Side-chain requirements of a nanobody directed at a YdhG-like protein

The surface covered by the nanobody is a mainly helical patch on a bacterial YdhG-like domain-containing protein. Alanine, valine and leucine side chains lie there among acidic residues and arginines, and neighbouring loops complete the site.

Target sequence: MPGWKRQIGQRIDAIVTRVCPDVQKAVKWNTPLYGKEDGRFFAMYCYRNYVQLTFLRGTSLTPVPPVSSKMEGTRYVHIRENDVLDEALIADWIVQASRLPGVKL

Starting nanobody sequence: EVQLVESGGGLVQPGGSLTLSCAASGFTFSISAMAWYRQAPGKKRELVAFISSDGVIVYMDSVKGRFTISRDNAKNSVYLQMNSLRAEDTAVYYCAAVDSRKGRTSWGQGTLVTVSS

Backbone model:
Amino acid sequence: MPGWKRQIGQRIDAIVTRVCPDVQKAVKWNTPLYGKEDGRFFAMYCYRNYVQLTFLRGTSLTPVPPVSSKMEGTRYVHIRENDVLDEALIADWIVQASRLPGVKL
Amino acid sequence: EVQLVESGGGLVQPGGSLTLSCAASGFTFSISAMAWYRQAPGKKRELVAFISSDGVIVYMDSVKGRFTISRDNAKNSVYLQMNSLRAEDTAVYYCAAVDSRKGRTSWGQGTLVTVSS
């Protein structure tokens, strides 16, 4: 993983952990998944040119994350190397997502 | 129009304390997440502290235990109590609001904090 992706991944992981101290982390399909007892709410994946944040109930968030998915309810955020990272918005999305019912995968 | 007005910056000695305040208007404060960012000379702006509308708090590791974010919904204000200040805390500090209607963060003009003997 290139250094800028690793840095972004570490920053987002820290936010999730601070928001949800009891968060359950797992790796499935080579993808870090974040969840609670009732299911998953968030995931990250590194593509060649961007880090993808996955909000499994993204259509229930305010605001709705911008990138659509074929999976019902799911929305994405794409973070590219030169983007100004809006950590406050991401943190707020993670707070909201952690309070929605989880998604069993 | 969202307006965020920071105050309380200034010159302080290492080990000292300072309280920053941010008065907010032009949006529904009580349902918005609020944050403090800082930008030191030659550095990228970085998140210092975050507080959700319902009181979930996140701190940057380097300020944890020294800084405290709080909010007062009755006064539409957010605060940053900074204790045990160090030279590396010298920066312009910005108040930020997550505007859920626009899907982006709004920023204040900044207040300078200088930590120097």
């Amino acid at each position: 993983m290139p250094g800028w992706k690793r840095q972004i991944g570490q920053r987002i992981d820290a936010i999730v952990t601070r928001v949800c101290p009891d968060v359950q982390k797992a790796v499935k399909w080579n993808t870090p998944l974040y969840g609670k007892e009732d299911g998953r709410f968030f995931a990250m994946y590194c593509y060649r040119n961007y880090v993808q944040l996955t909000f499994l109930r993204g259509t229930s968030l305010t605001p709705v994350p911008p990138v659509s998915s074929k999976m019902e309810g799911t929305r994405y955020v794409h973070i590219r190397e030169n983007d100004v990272l809006d950590e406050a918005l991401i943190a707020d999305w993670i707070v909201q997502a952690s309070r929605l019912p989880g998604v069993k995968l | 129009e969202v307006q965020l007005v920071e105050s309380g910056g200034g010159l302080v000695q290492p080990g000292g304390s300072l309280t920053l305040s941010c008065a907010a208007s032009g949006f529904t404060f009580s349902i918005s997440a609020m944050a403090w960012y800082r930008q030191a000379p030659g550095k990228k702006r970085e998140l210092v502290a975050f507080i959700s509308s319902d009181g979930v708090i996140v701190y940057m590791d380097s300020v944890k235990g020294r800084f405290t974010i709080s909010r007062d919904n009755a006064k539409n204000s957010v605060y940053l109590q900074m204790n045990s200040l160090r030279a590396e805390d010298t920066a312009v500090y910005y108040c930020a609001a997550v505007d859920s209607r626009k899907g982006r963060t709004s920023w204040g003009q900044g207040t300078l904090v200088t930590v120097s003997s």

The nanobody meets this surface with its three complementarity-determining regions (CDRs) and part of its framework. Residues are numbered sequentially along each chain, without an antibody numbering scheme. All structures and effects on binding described here are computed predictions, not measurements. Each candidate is made from, and compared with, the reference: the best design up to that point, initially the starting sequence.

1. Introduced into the binder, V98T lowers the predicted affinity. Val98 in CDR3 rests against target Ala88 and Leu89, whereas threonine retains only Leu89. The two side chains are similar in shape, so the likely cost lies in exchanging a methyl group for a hydroxyl beside a nonpolar surface. Valine is kept.

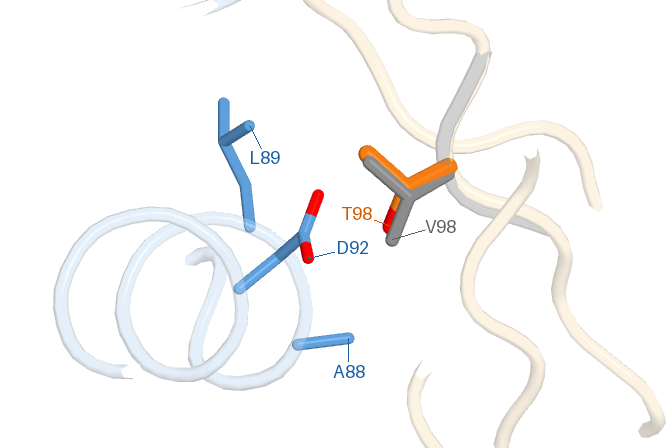
V98T beside target Ala88, Leu89 and Asp92, with the old side chain gray, the new one orange and target residues blue. Throughout, dashed lines are the polar contacts of just the one model drawn; the text goes by what most predictions agree on, which may be fewer bonds.

2. The effect of V58A+S100E on modelled target engagement is a large reduction. In the reference, CDR2 Val58 lies against target Arg18 and CDR3 Ser100 against target Thr62, but the candidate cannot be placed reliably. Glutamate may be repelled by the nearby target Asp92, although the two replacements cannot be judged separately. Neither is retained.

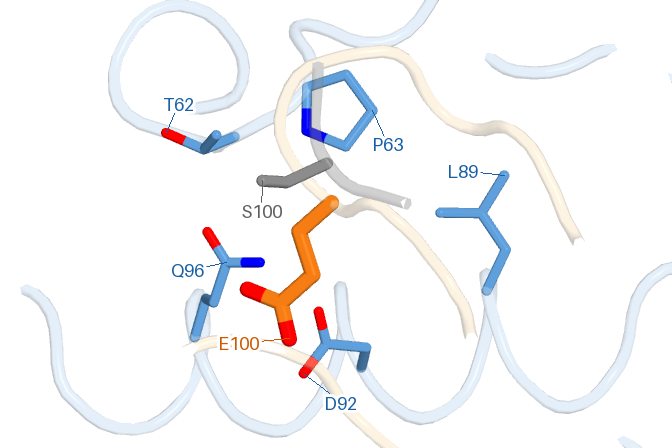
S100E laid onto the reference pose, near target Thr62, Pro63 and Asp92.

3. In silico, the affinity of Y59W+S100A is on par with the reference. CDR2 residue 59 hydrogen-bonds to target Arg18 through its backbone, which tryptophan supplies just as tyrosine does. Alanine at binder position 100 still touches target Thr62, suggesting that the serine hydroxyl adds little. The reference is unchanged.

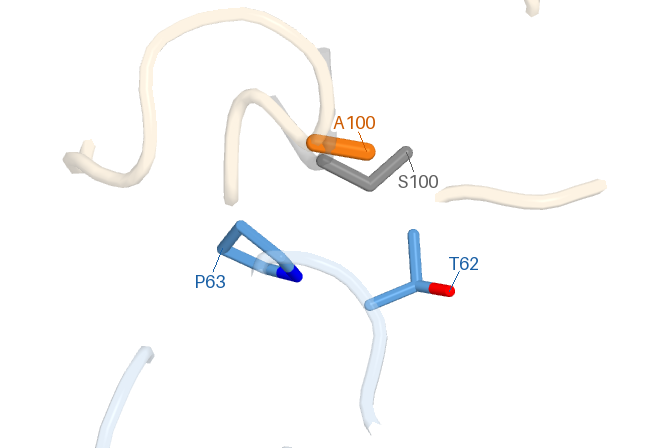
S100A with target Thr62 and Pro63.

4. For R101E+G103A, the prediction is no appreciable difference. CDR3 residue 101 has no consistent partner on the target with either charge. Binder Gly103 only grazes target Pro63 and Leu89, and alanine settles against the proline, but this small added contact brings the pair no evident advantage. Neither replacement is carried forward.

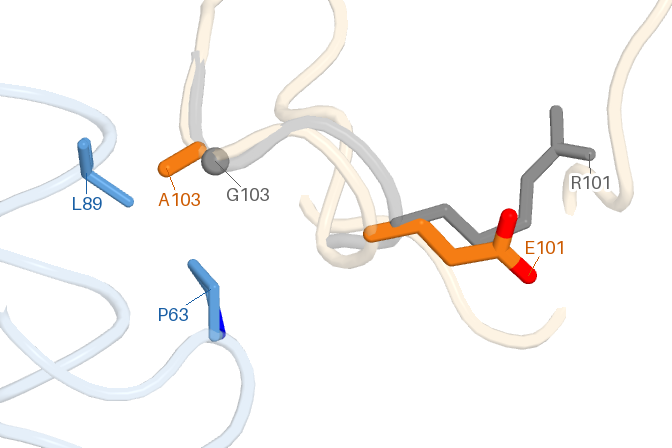
R101E+G103A with target Pro63 and Leu89.

5. Together, A33H+D54Y give a severely compromised predicted affinity. In the reference, CDR1 Ala33 sits against target Asp92, and CDR2 Asp54 forms a salt bridge with target Arg99. No dependable complex emerges for the candidate. Histidine may crowd a space suited to a methyl group, and tyrosine cannot supply the negative charge, so either could be responsible. Both are discarded.

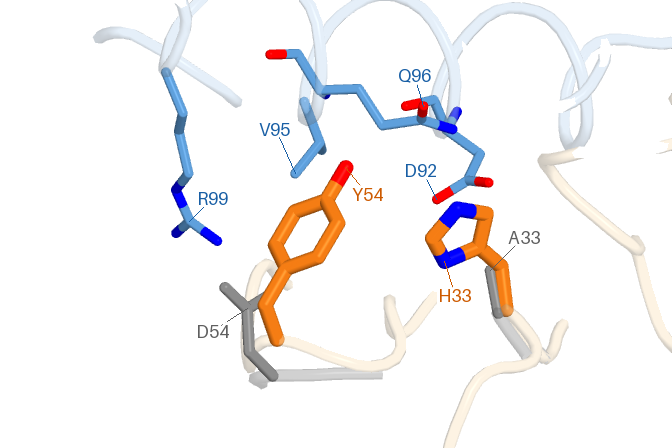
A33H+D54Y superimposed on the reference pose, with target Asp92, Val95 and Arg99.

6. With F50V+Y59W, computed engagement is reduced relative to the reference. The CDR2 Phe50 ring spans target Ala88, Ala91, Asp92 and Val95, while valine reaches only Ala88. Binder Trp59 touches target Arg18 but lacks the backbone hydrogen bond. Because Y59W is tolerated in candidate 3, lost coverage of the helix is the likelier cause, though it is not isolated. The reference stands.

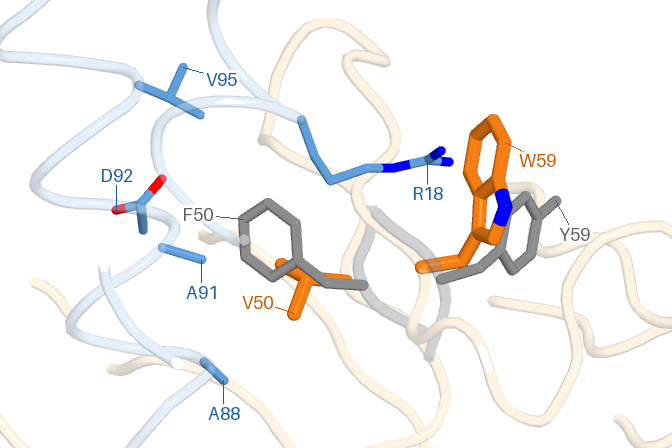
F50V+Y59W with target Arg18, Ala88, Ala91, Asp92 and Val95.

7. The modelled affinity of V58G+S100T improves over the reference. Binder Thr100 extends the contact with target Thr62 to Pro63, plausibly through its extra methyl group. Binder Gly58 merely brushes target Arg18 and Val19, and framework Asp61 loses its salt bridge to that arginine, but binder Phe50 now reaches Val19. Removing the valine side chain may let the ring settle more closely. The contributions are not separated, and both replacements enter the new reference.

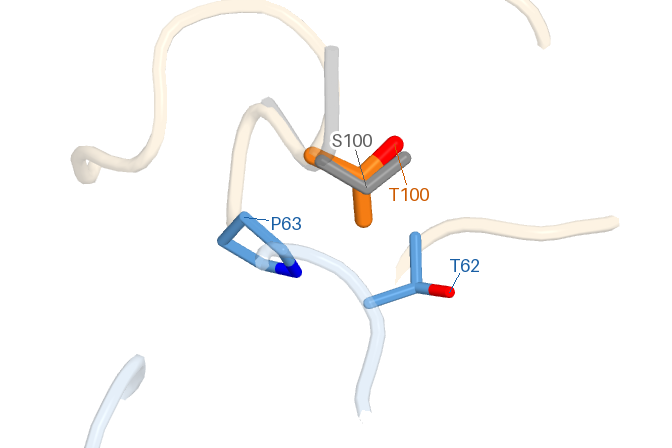
S100T with target Thr62 and Pro63.

8. For G58Q, the predicted result is far worse. Binder Gly58 lies at the margin of contact with target Arg18 and Val19, and with glutamine the nanobody has no well-defined placement. Since this replacement is made alone, it suggests that the present arrangement cannot accommodate a long polar side chain here. Glycine stays.

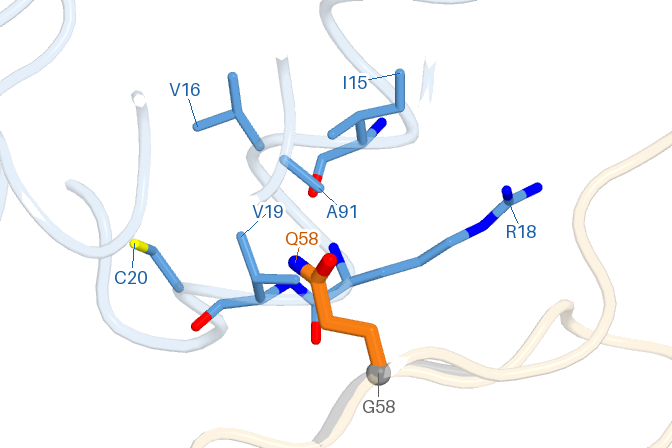
G58Q laid onto the reference pose, among target Ile15, Arg18, Val19 and Ala91.

9. Placed in the binder, F50N+G58W sharply reduce the expected affinity. The reference holds Phe50 against target Val19, Ala91, Asp92 and Val95, whereas the candidate's position is uncertain. Asparagine puts a small polar group in place of the ring, and tryptophan adds great bulk where there was no side chain. Either could disturb the fit of CDR2, and neither is adopted.

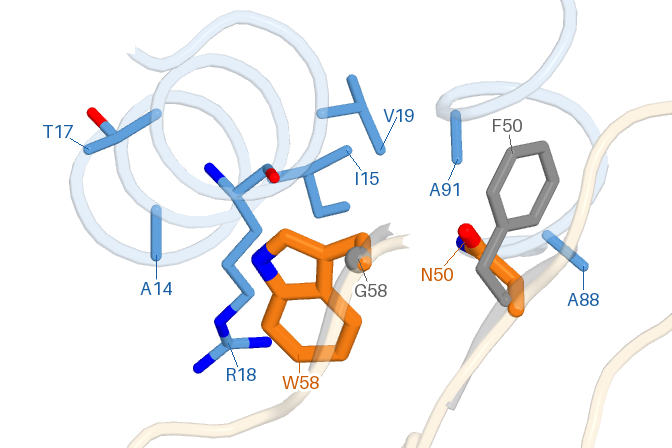
F50N+G58W overlaid on the reference pose, with target Arg18, Val19, Ala88 and Ala91.

10. The effect of G103L+T105I on predicted engagement is a steep decline. CDR3 Thr105 hydrogen-bonds to target Asp86 through both backbone and side chain, and isoleucine lacks the necessary hydroxyl. Leucine may also crowd target Pro63 and Leu89, which binder Gly103 only skims. Without a trustworthy model of this complex, both explanations remain inferences. The reference is retained.

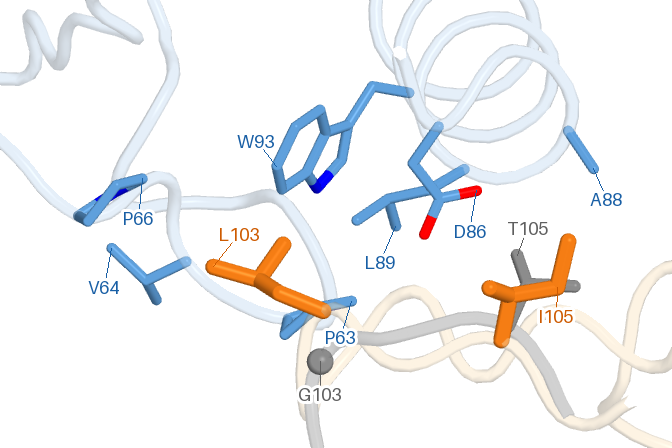
G103L+T105I set onto the reference pose, with target Pro63, Asp86 and Leu89.

11. In silico, the affinity of F50G+G58S falls far below the reference, and no clear binding orientation is found. Glycine removes the entire ring that binder position 50 presents to the target around Val19 and Val95. Serine at binder position 58 adds a polar group near target Arg18 and Val19. An unfilled hydrophobic space is a plausible cause, but serine may contribute, and both are dropped.

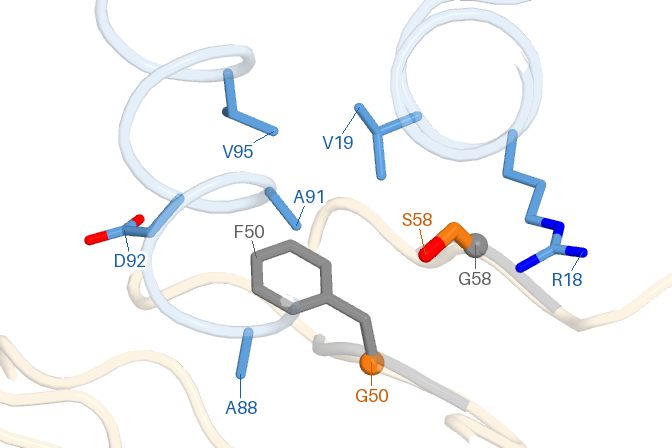
F50G+G58S laid onto the reference pose, with target Arg18, Val19, Ala91 and Val95.

12. For F50G+S52D, the prediction is much weaker binding, with no reliable geometry for the complex. Besides losing the Phe50 ring, CDR2 acquires a negative charge at position 52, where serine lightly touches target Asp92 and Val95. Repulsion from that aspartate could compound the loss of packing. The binder keeps Phe50 and Ser52.

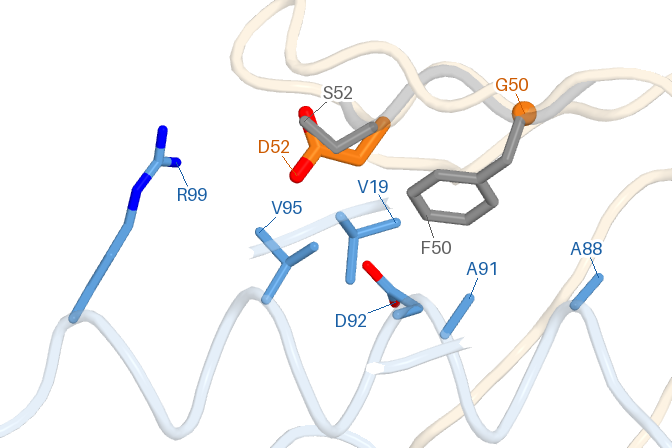
F50G+S52D superimposed on the reference pose, with target Val19, Asp92, Val95 and Arg99.

13. Introduced alone, T100R improves the predicted affinity. Arginine preserves the threonine's contacts with target Thr62 and Pro63, reaches Gln96 and forms a salt bridge with Asp92. Its length and positive charge appear to let CDR3 join the target's loop to its helix, a reading consistent with the poor result of the glutamate-containing candidate 2. This candidate becomes the reference.

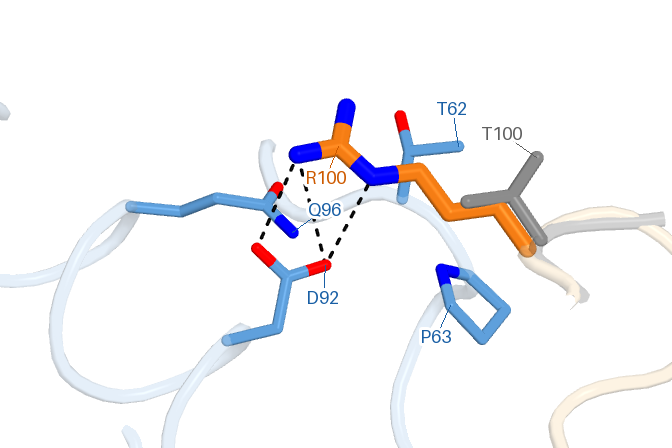
T100R with target Thr62, Pro63, Asp92 and Gln96.

14. With I57N+R100S, modelled engagement is greatly reduced. Serine at binder position 100 retains target Thr62 but gives up Pro63, Gln96 and the salt bridge to Asp92. CDR2 residue 57 scarcely meets target Arg18 and Val19 in either form. The visible losses are thus at position 100, although asparagine could also affect the conformation of CDR2. Neither replacement is kept.

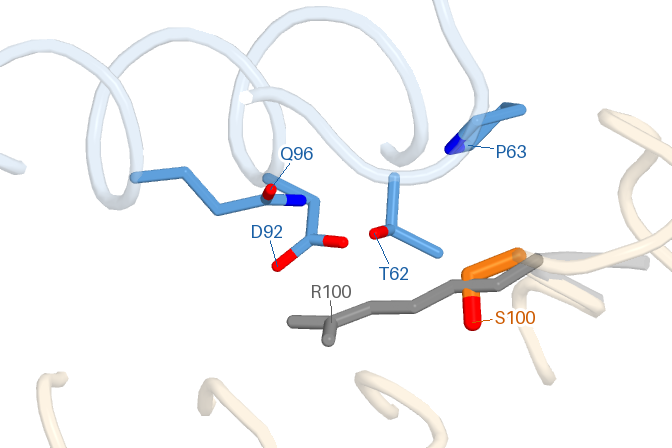
R100S with target Thr62, Pro63, Asp92 and Gln96.

15. The computed affinity of R100T+T105S rises above the reference. Binder Thr100 holds target Thr62 and Pro63 while losing Asp92 and Gln96. Binder Ser105 preserves the hydrogen bonding to target Asp86, and framework Tyr37 gains a hydrogen bond to the backbone of target Glu87. This sequence differs from the lower-ranked candidate 7 only by T105S, which isolates serine as beneficial. Removing a methyl group perhaps allows closer seating. Both replacements pass into the reference.

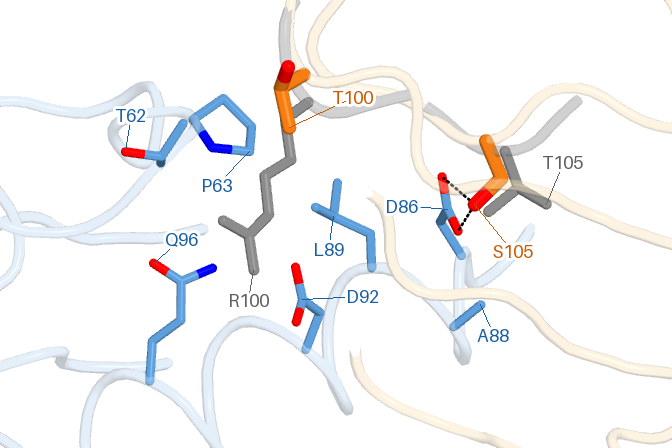
R100T+T105S with target Thr62, Pro63, Asp86, Asp92 and Gln96.

16. For T100Y, predicted binding is about the same. Tyrosine maintains the packing against target Thr62 and Pro63 and adds a hydrogen bond to Asp92. The contacts do not explain why this brings no gain, although the cost of desolvating polar groups can offset a new bond. Threonine remains in the reference.

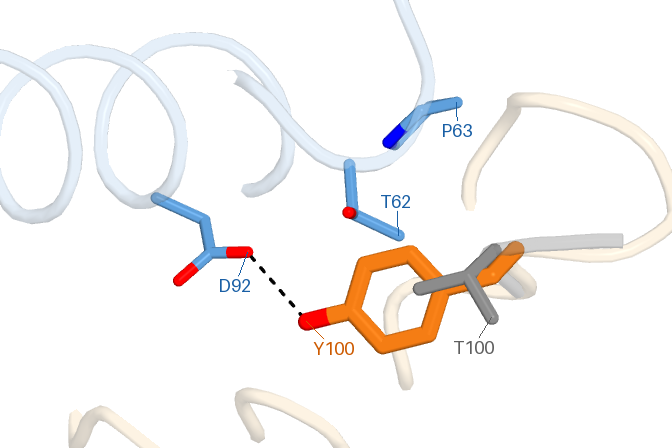
T100Y with target Thr62, Pro63 and Asp92.

17. Introduced together, V56T+S105T give a much lower predicted affinity. The nanobody shifts, so that CDR2 residue 56 leaves target Val95 and CDR3 residue 105 leaves target Asp86. Binder Tyr37 also loses its bond to target Glu87, and binder Phe50 its contact with Val95. Since Thr105 bonds to Asp86 in earlier references, the shift probably reflects the new hydroxyl at position 56, while reversing T105S may add to the penalty. Both are rejected.

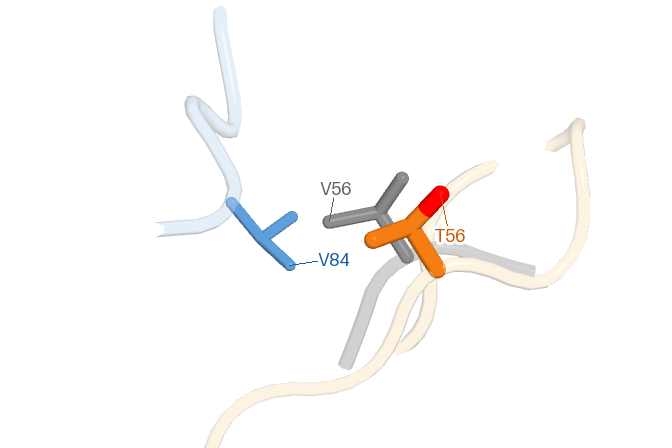
V56T with target Val84, the previous binder laid onto the new pose.

18. The effect of F50L+D54N on expected engagement is a large loss, and the candidate cannot be positioned with confidence. Leucine is hydrophobic but lacks the flat ring with which binder Phe50 covers target Val19, Ala88, Ala91, Asp92 and Val95. Asparagine resembles binder Asp54 in shape but has no charge to pair with target Arg99. Either seemingly conservative replacement may be costly, and the reference is unchanged.

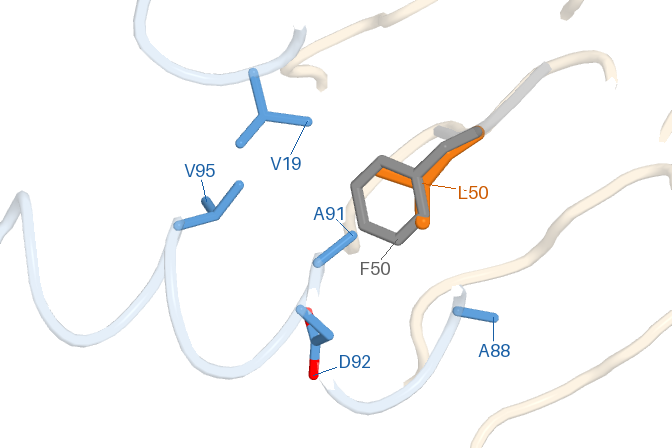
F50L with target Val19, Ala88, Ala91, Asp92 and Val95.

The best design overall is candidate 15, which differs from the start by V58G+S100T+T105S. It ranks far above the starting nanobody in predicted binding, and its interface is modelled with confidence.

Final nanobody sequence: EVQLVESGGGLVQPGGSLTLSCAASGFTFSISAMAWYRQAPGKKRELVAFISSDGVIGYMDSVKGRFTISRDNAKNSVYLQMNSLRAEDTAVYYCAAVDTRKGRSSWGQGTLVTVSS

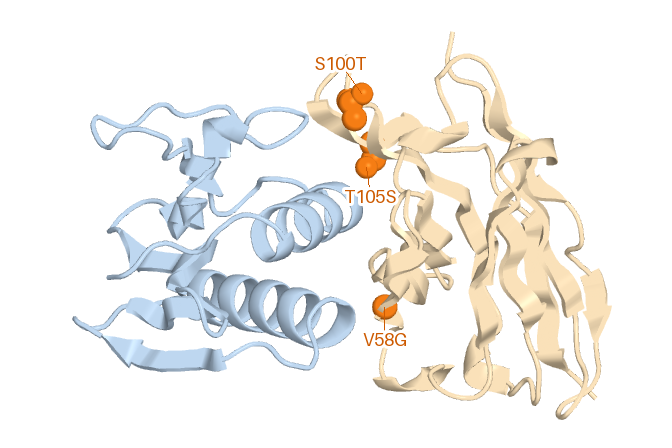
The final complex, with the target pale blue, the binder pale orange and the side chains that differ from the start as orange spheres.

Against this target, the predictions favor a nonpolar centre on the binder. An aromatic Phe50 covers target Val19 and the helix from Ala88 to Val95, flanked by binder Val56 on Val95 and binder Val98 on Ala88 and Leu89. Polar contacts surround this centre: acidic binder Asp54 pairs with target Arg99, the backbone of binder residue 59 bonds to target Arg18, and binder Tyr37 bonds to the backbone of target Glu87 and Ala88. At binder position 105, a small hydroxyl side chain suits target Asp86, with serine preferred to threonine.

The favored designs also keep binder positions 33, 52, 58 and 103 small. Binder position 100 is more permissive: threonine, tyrosine and arginine all cover target Thr62 and Pro63, and arginine outranks threonine alongside Thr105 but is untested with Ser105. The predictions argue directly against threonine at binder position 98 and glutamine at 58. On the weaker evidence of paired replacements, they also discourage shrinking Phe50, neutralizing Asp54, making Val56 polar, adding bulk at the small positions, and bringing acidic side chains near target Asp92.